Editing a minibinder against a Bartonella restriction endonuclease

The target was a PmeII family type II restriction endonuclease from Bartonella, possibly a single domain of it, and the starting design was a helical minibinder of 73 residues. Every structure and binding effect described here was computed, and none was measured.

Target sequence: MDNEKKEEILFKAGIWFKEEIVKRHYASIERMSNLKKVNINPFTISYLSQLLKGRIDTDGIARAIAYPSALGARISTIFGNQIQSFVSTVLDCTGSGIDGIDIEFDDCTDHIHKYCQMKAGPTTINKDDVKTISDHFTGLKRRLKTNNVTISNKQLVVGVVYGDTKSLAQHYKNIETKYCYDVFVGCDFWRRLTGDKNFYFELIKSVNEVSKTIAANNKLEDAVQKIAKSSNLIDELKHLS

Starting design: SYQEFLNIVQAIANGESKLSSQEKQLIAEAVLNGSRFFVKELGGNDEDWAKYEKTKELFEKKDYQEFFKVALQ

Structure prediction before any mutation:
């Protein structure tokens, strides 16, 4: 993959991570502010207000509610159920027009053309996903055979955007052992796609920069202000001082 | 700031925190409750659920260093 395409993917990925991570974080925080008194431990909130602000006040209490919840909703699940949005937006330059196939690429390690189904992470696959993957590849093989094109199973691969081999769930291992389709994850996947052994780490660095931006982002502070204006909950917790 | 909170949590994850076990428990409980609320009430995907279950297990074992390593992933 040439440098222009690699830089395009990294640029689009940075925007996509910012929009999706920010959107999910703030949606969770805003809904939290509308669900007052749900399972809030007053001793924890008072302690956190003092730890964060040095006092128990409206601002400290609001932050004591918001910050643990933002971390609890903070995700290694960058993609979640948004993997198709990631593929269509970030990986558009490698997209396939074939039903059931997300991307196609010439693997930079073995120079074999790959038909690839994409999954987000190493643990977010179930038995139904395995069946769907198998059905899509079986369908592709039949269509190509009808057109006098024979492909090997080595051309039929599952790409996993993040993780490592040690983290792969058993369902992925079953894909490899029972159906004989290769599963490429994280660093290995991105190296095969891009030819760049460092590309995955640059992608992860982009995620980390977005995570740091959440700490400075006005949208989290806007959610803090909404929580602070929830008079019933804040008033009750203020009496703990 | 949120960054100040993240620094506190990162110190726990690195084994560098001066907080007591009880103080770590209070913070971890608040984070776990946020995670549970997220996955149950706001609709977590399978990966969000896996992370929640892992942090819940670590919380029950009182392994707060590993709890925050996972929470920060």

In the starting model, the binder's first two helices lay against a largely hydrophobic surface. Tyr2, Phe5, Ile8 and Val9 of helix 1 covered the target's Leu51, Leu52, Tyr67, Pro68 and Leu71. From helix 2, Glu23, Leu26 and Ile27 gathered around the target's Tyr47, while Phe37 reached its Met32 and Leu35. Helix 3 added a salt bridge from Asp48 to the target's Arg24.

Each step edited the best binder so far, called the parent sequence, and was compared with it.

Step 1. The edit p.Glu47Met left predicted binding about the same. Glutamate at this helix 3 position had packed against the target's Thr124, and methionine did likewise, suggesting that the contact did not need a negative charge. The parent sequence was kept.

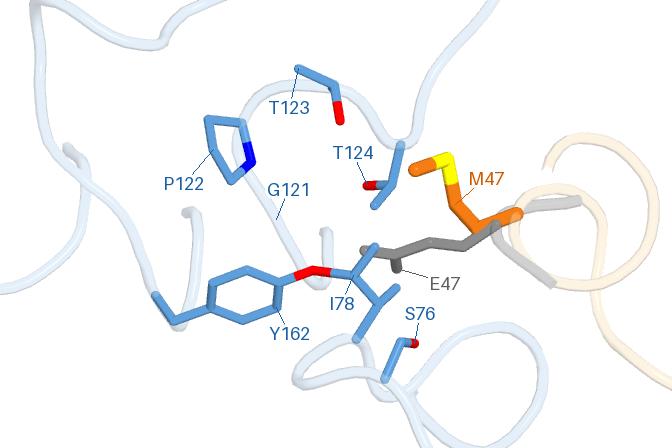
The p.Glu47Met edit near target Thr123 and Thr124, with the old side chain gray, the new one orange and target residues blue. Here and below, any dashes link polar atoms that lie close in one sampled model; the text goes by what most predictions agree on, which may be fewer bonds.

Step 2. With p.Leu26Gln, the calculation showed no clear preference. Leucine in helix 2 had touched the target's Thr44 and Tyr47, whereas glutamine kept only Tyr47, and the binder shifted. A polar side chain seemed tolerable here, but it was not adopted.

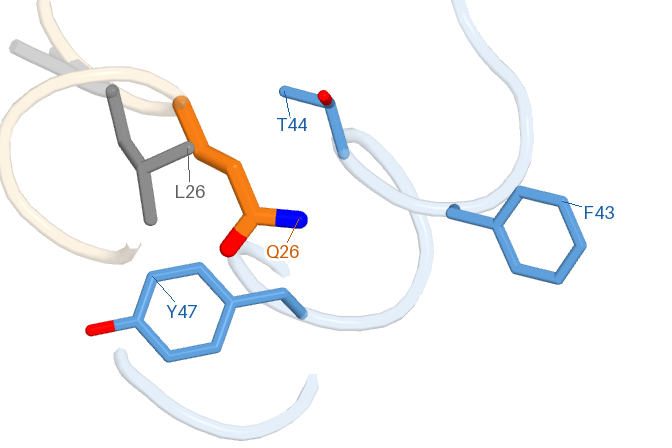
The p.Leu26Gln edit with target Phe43, Thr44 and Tyr47.

Step 3. Together, p.Tyr2Met, p.Phe5Trp and p.Gln25Met gave a large predicted loss. Tyr2 and Phe5 had both rested on the target's Tyr67 and its neighbors, while Gln25 in helix 2 had no consistent partner. The variant could not be placed reliably, so its contacts were unknown and no single edit could be blamed.

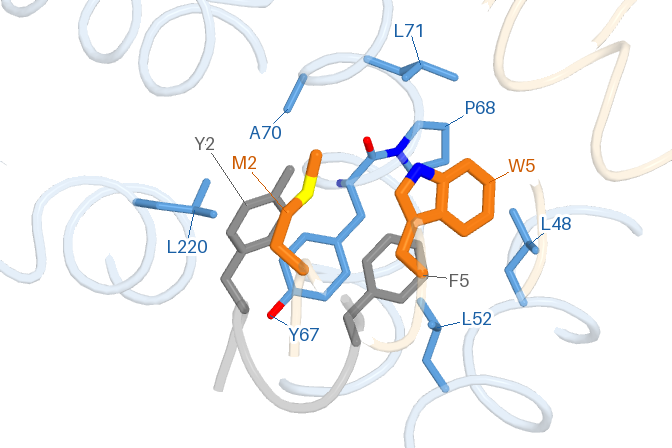
The p.Tyr2Met and p.Phe5Trp edits among target Leu52, Tyr67, Pro68 and Leu71.

Step 4. The combination of p.Phe5Leu, p.Leu19Trp and p.Glu23Ile was strongly disfavored by the calculation. It shrank the side chain lying on the target's Leu52, Tyr67, Pro68 and Leu71, enlarged a loop residue that grazed its Tyr47, and removed the carboxylate that hydrogen-bonded to that tyrosine. Any of these might have mattered, and no dependable model emerged to separate them.

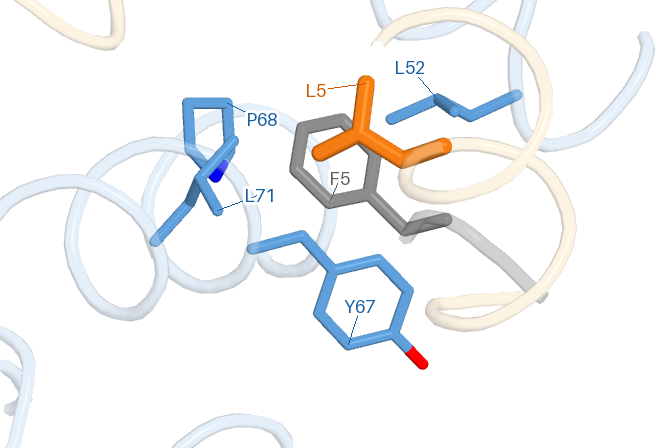
The p.Phe5Leu edit with target Leu52, Tyr67, Pro68 and Leu71.

Step 5. On its own, p.Tyr2Leu was predicted to weaken binding. Tyr2 had hydrogen-bonded through its backbone to the target's Tyr67, and also to the backbone of the target's Leu71. Leucine lost both bonds and the packing on target Ala70, though it touched Tyr67, Ala215 and Leu220. The shorter, branched side chain probably seated the start of helix 1 less well, and new contacts from the binder's Phe38 and Asp48 did not compensate.

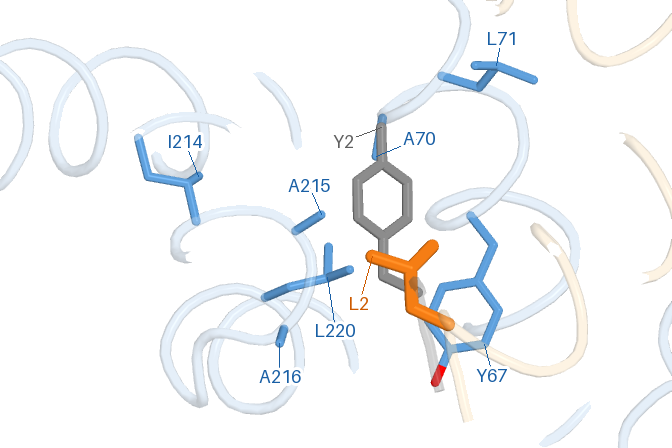
The p.Tyr2Leu edit with target Tyr67, Ala70, Leu71, Ala215 and Leu220.

Step 6. The edits p.Phe5Ile, p.Arg36Met and p.Asn45Arg were expected to hurt badly, and the binder's position became uncertain. Arg36 had only brushed the target's Asn39, and Asn45 the area around its Arg24 and Asn81. Losing the well-packed ring at position 5 was a plausible cause, as in step 4, but neither step tested it alone.

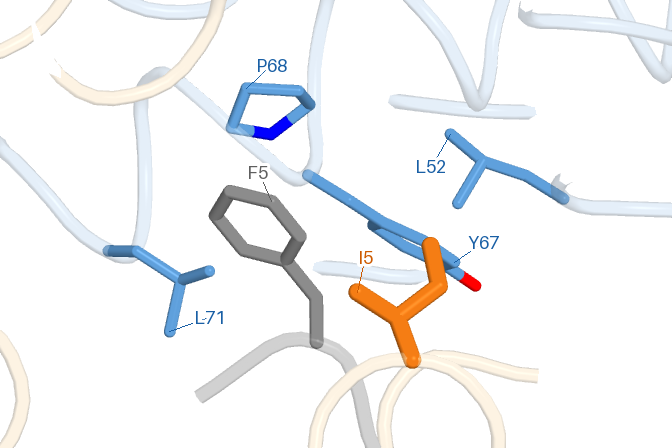
The p.Phe5Ile edit beside target Leu52, Tyr67, Pro68 and Leu71.

Step 7. Combining p.Leu6Arg, p.Ala30Asp and p.Glu47Asp produced a steep predicted loss. Leu6 had skimmed the target's Leu71 and Arg74, Ala30 had sat on its Pro68, and Glu47 on its Thr124. Arginine beside arginine could repel, and aspartate against proline could bury an unpaired charge. Without a trustworthy structure, these remained guesses.

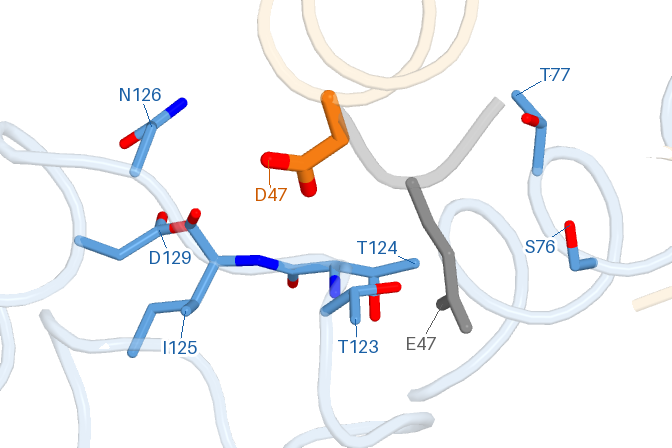
The p.Glu47Asp edit near target Thr77, Thr124 and Asn126.

Step 8. The set p.Tyr2Met, p.Phe5Trp and p.Val31Ile was predicted to strengthen binding, and it became the parent sequence. Met2 lost the hydrogen bond to the target's Leu71 but kept the one to Tyr67, packing on Tyr67, Ala70, Leu71, Arg74 and Leu220. Trp5 held the target's Leu52, Tyr67 and Pro68 and traded Leu71 for Leu48. Ile31 in helix 2 retained target Leu71 and let go of Pro68. Elsewhere, the binder's Leu6 settled on target Arg74 and Glu47 on target Asn81, while Phe37 lost target Met32. A flexible methionine and a broader ring may have fitted the hydrophobic patch better. Yet the same pair had appeared in step 3, so either p.Val31Ile supported it or p.Gln25Met had undermined it, or both.

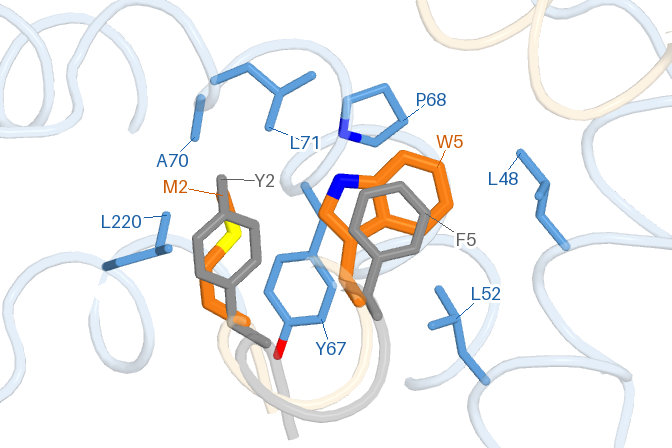
The p.Tyr2Met and p.Phe5Trp edits, with the two binders superposed, among target Leu48, Leu52, Tyr67, Pro68 and Leu71.

Step 9. The calculation heavily disfavored p.Ile8Pro, p.Phe37Trp and p.Gln73Met together. Ile8 had packed on the target's Leu51 and Phe37 on its Leu35. Gln73, the binder's last residue, had touched target Thr124 and made a backbone hydrogen bond to target Thr77. Proline inside helix 1 was a natural suspect because it breaks helical hydrogen bonding, but no clear arrangement was found and the edits were not separated.

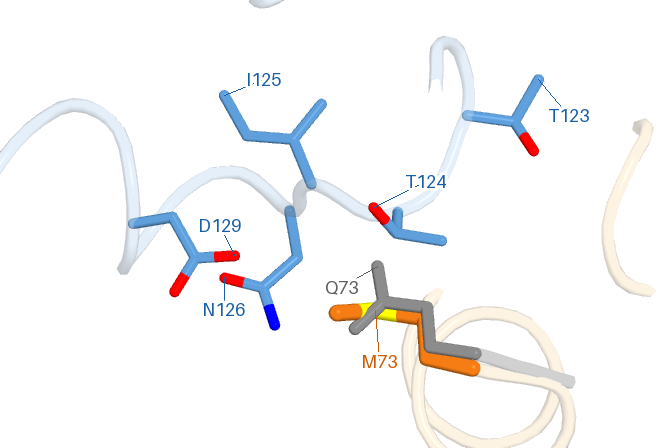
The p.Gln73Met edit near target Thr123, Thr124 and Ile125.

Step 10. The single edit p.Glu23Val brought a large predicted loss. Glutamate in helix 2 had both packed against the target's Tyr47 and hydrogen-bonded to it, and with valine the model no longer settled on a binding position. Valine is short, cannot accept a hydrogen bond through its side chain and is less suited to helices. The loss of that polar anchor was a likely explanation, consistent with the isoleucine variant in step 4.

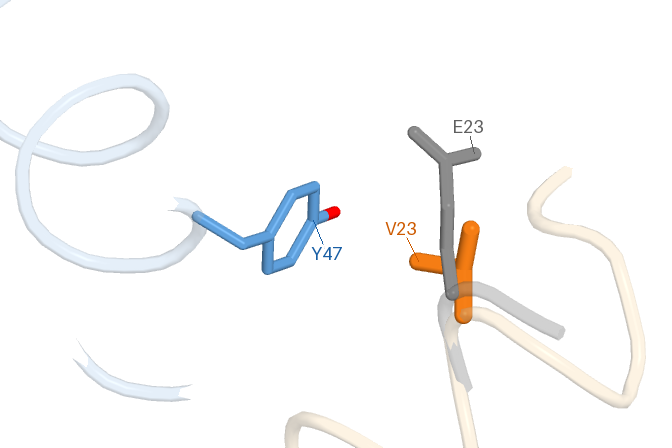
The p.Glu23Val edit beside target Tyr47, with the two designs superposed.

Step 11. A variant carrying p.Leu6Val, p.Glu66Lys and p.Gln73Asn was expected to bind far more weakly. It shortened the side chains resting on the target's Arg74 and Thr124, and reversed a charge in helix 4 close to the target's Lys127. Poorer reach or repulsion could have contributed, but the modelled complex was too uncertain to tell.

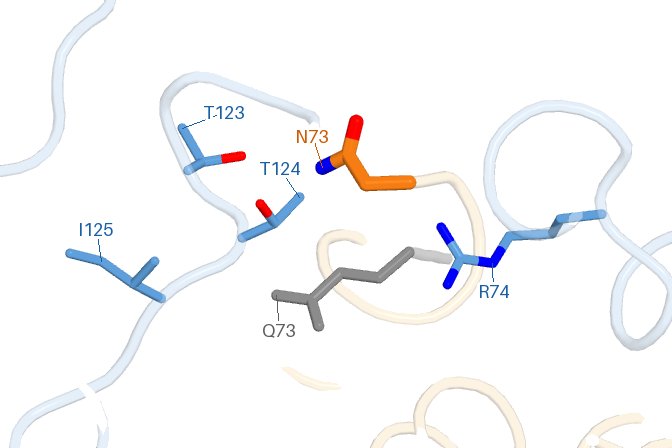
The p.Gln73Asn edit with target Arg74, Thr123, Thr124 and Ile125.

Step 12. The edits p.Glu23Arg, p.Leu26Phe and p.Gln73Phe were predicted to weaken binding sharply, leaving no credible placement. Glu23 and Leu26 had both contacted the target's Tyr47, and Gln73 its Thr77 and Thr124. Removing the Glu23 carboxylate again fitted the pattern of step 10, although either bulky phenylalanine might have added to the loss.

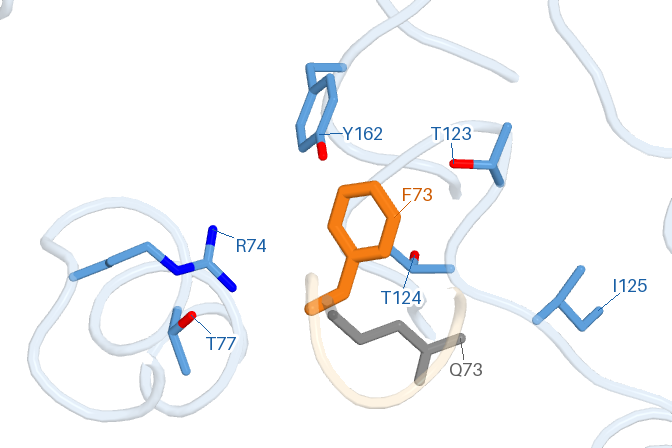
The p.Gln73Phe edit near target Arg74, Thr77 and Thr124, with the two designs superposed.

Step 13. Introducing p.Gly43Asp was expected to hurt. Glycine in the loop after helix 2 had hardly met the target's Arg31, whereas aspartate packed against it, without a salt bridge. The added contact did not explain the loss. Perhaps the turn needed a backbone shape that glycine adopts more easily.

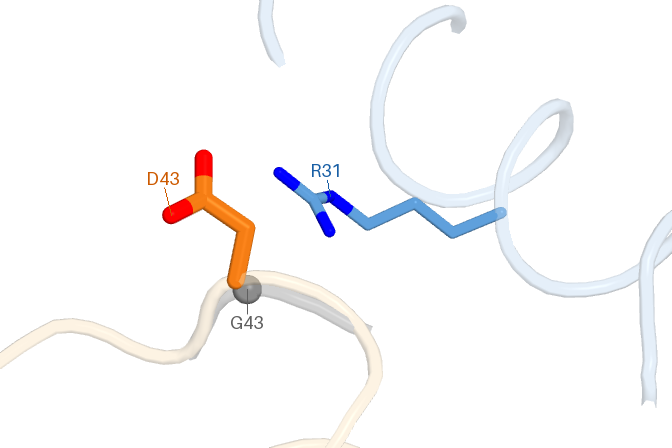
The p.Gly43Asp edit next to target Arg31.

Step 14. The edit p.Glu47Lys was disfavored by the calculation. Both side chains packed on the target's Asn81, and only small rearrangements appeared around the binder's Leu26 and Ile27, so the contacts offered little explanation. Since methionine had been tolerated in the earlier parent sequence, the trouble may have been the added positive charge more than the missing negative one.

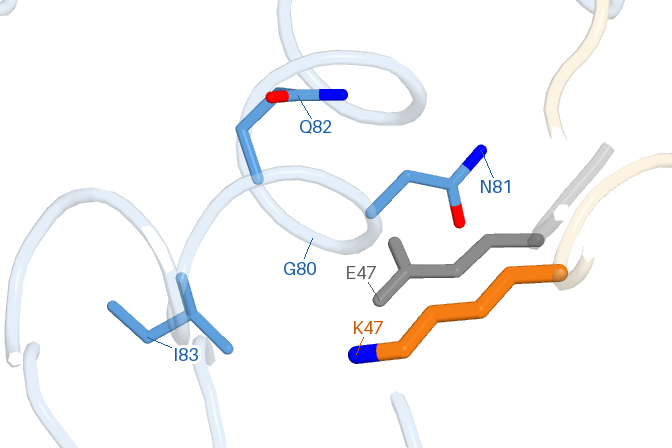
The p.Glu47Lys edit with target Gly80, Asn81 and Gln82.

Step 15. The edit p.Phe37Leu gave a predicted gain and was carried into the parent sequence. Phenylalanine in helix 2 had by now touched only the target's Leu35, while leucine reached Leu35, Val38 and Ser69. The binder's Leu42 also gained target Leu35 and its Ile27 gained target Leu51, although Met2 lost target Arg74. The smaller hydrophobic side chain probably nestled into this spot more easily than a rigid ring.

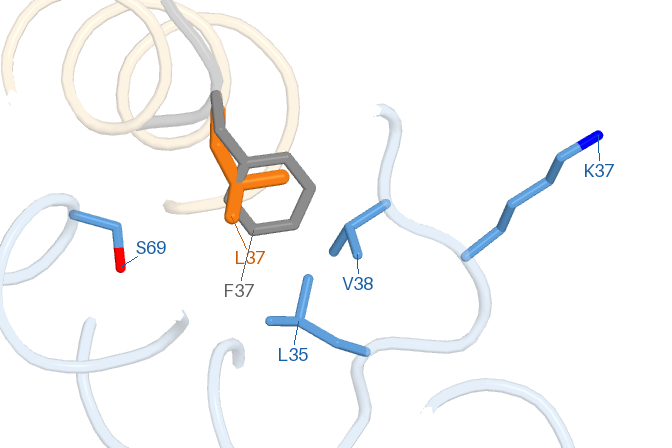
The p.Phe37Leu edit among target Leu35, Val38 and Ser69.

Step 16. With p.Leu72Glu, predicted binding was essentially unchanged. Both residues at this helix 4 position hydrogen-bonded to the target's Arg74 through their backbone, which likely made the side chain unimportant. Glutamate formed no salt bridge with that arginine, and the edit was dropped.

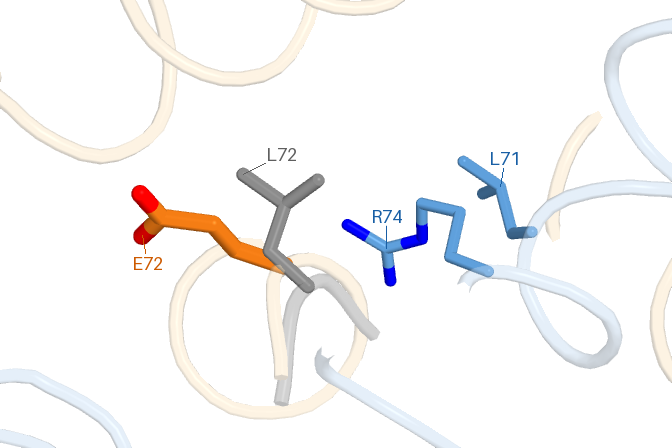
The p.Leu72Glu edit with target Leu71 and Arg74.

Step 17. The edit p.Ser1Met was expected neither to help nor to hurt appreciably. Serine at the binder's tip had only glanced off the target's Tyr67 and Glu221, whereas methionine packed on its Leu52, Lys53, Arg63 and Tyr67. Meanwhile the binder's Leu37 lost target Val38 and Ser69, which may have offset the extra packing. The parent sequence stood.

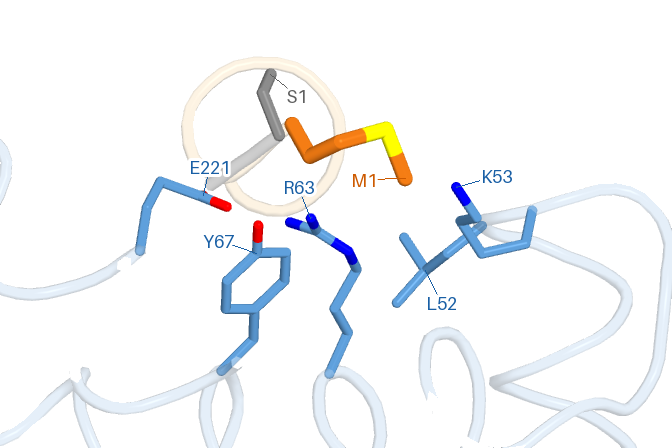
The p.Ser1Met edit with target Leu52, Lys53, Arg63, Tyr67 and Glu221.

The best design overall came from step 15 and carried p.Tyr2Met, p.Phe5Trp, p.Val31Ile and p.Phe37Leu. It showed a large predicted gain over the starting design, and its interface was modelled with confidence.

Final design: SMQEWLNIVQAIANGESKLSSQEKQLIAEAILNGSRLFVKELGGNDEDWAKYEKTKELFEKKDYQEFFKVALQ

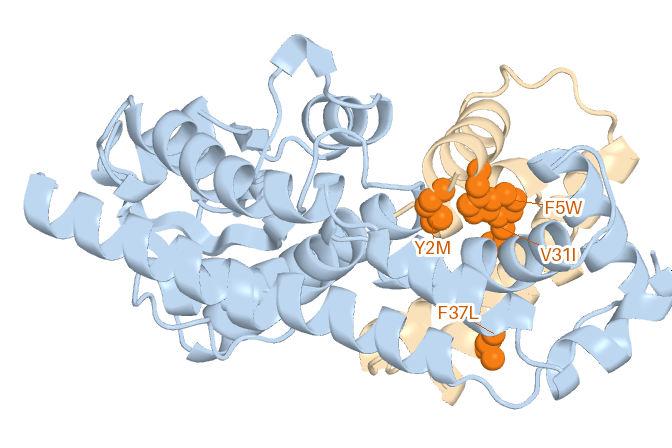
The whole final complex, with the target pale blue, the binder pale orange and side chains that differ from the start as orange spheres.

Against this target, the predictions favored broad hydrophobic cover of its Leu48, Leu52, Tyr67, Pro68 and Leu71. The binder supplied this with a flexible methionine at position 2, a large aromatic ring at 5 and isoleucine at 31, a set that gained only as a group. They also favored glutamate at binder position 23, hydrogen-bonded to the target's Tyr47, and leucine over phenylalanine at 37, against the target's Leu35 and Val38. Backbone hydrogen bonds from binder positions 72 and 73 to the target's Arg74 and Thr77 helped complete the modelled interface, and positions 1, 26 and 72 each tolerated a very different side chain.

The predictions argued against leucine at binder position 2, valine at 23, aspartate in place of Gly43 and lysine at 47. Smaller aliphatic residues at 5, proline at 8, aspartate at 30 and replacements for Gln73 also called for caution, although each was tested only alongside other edits.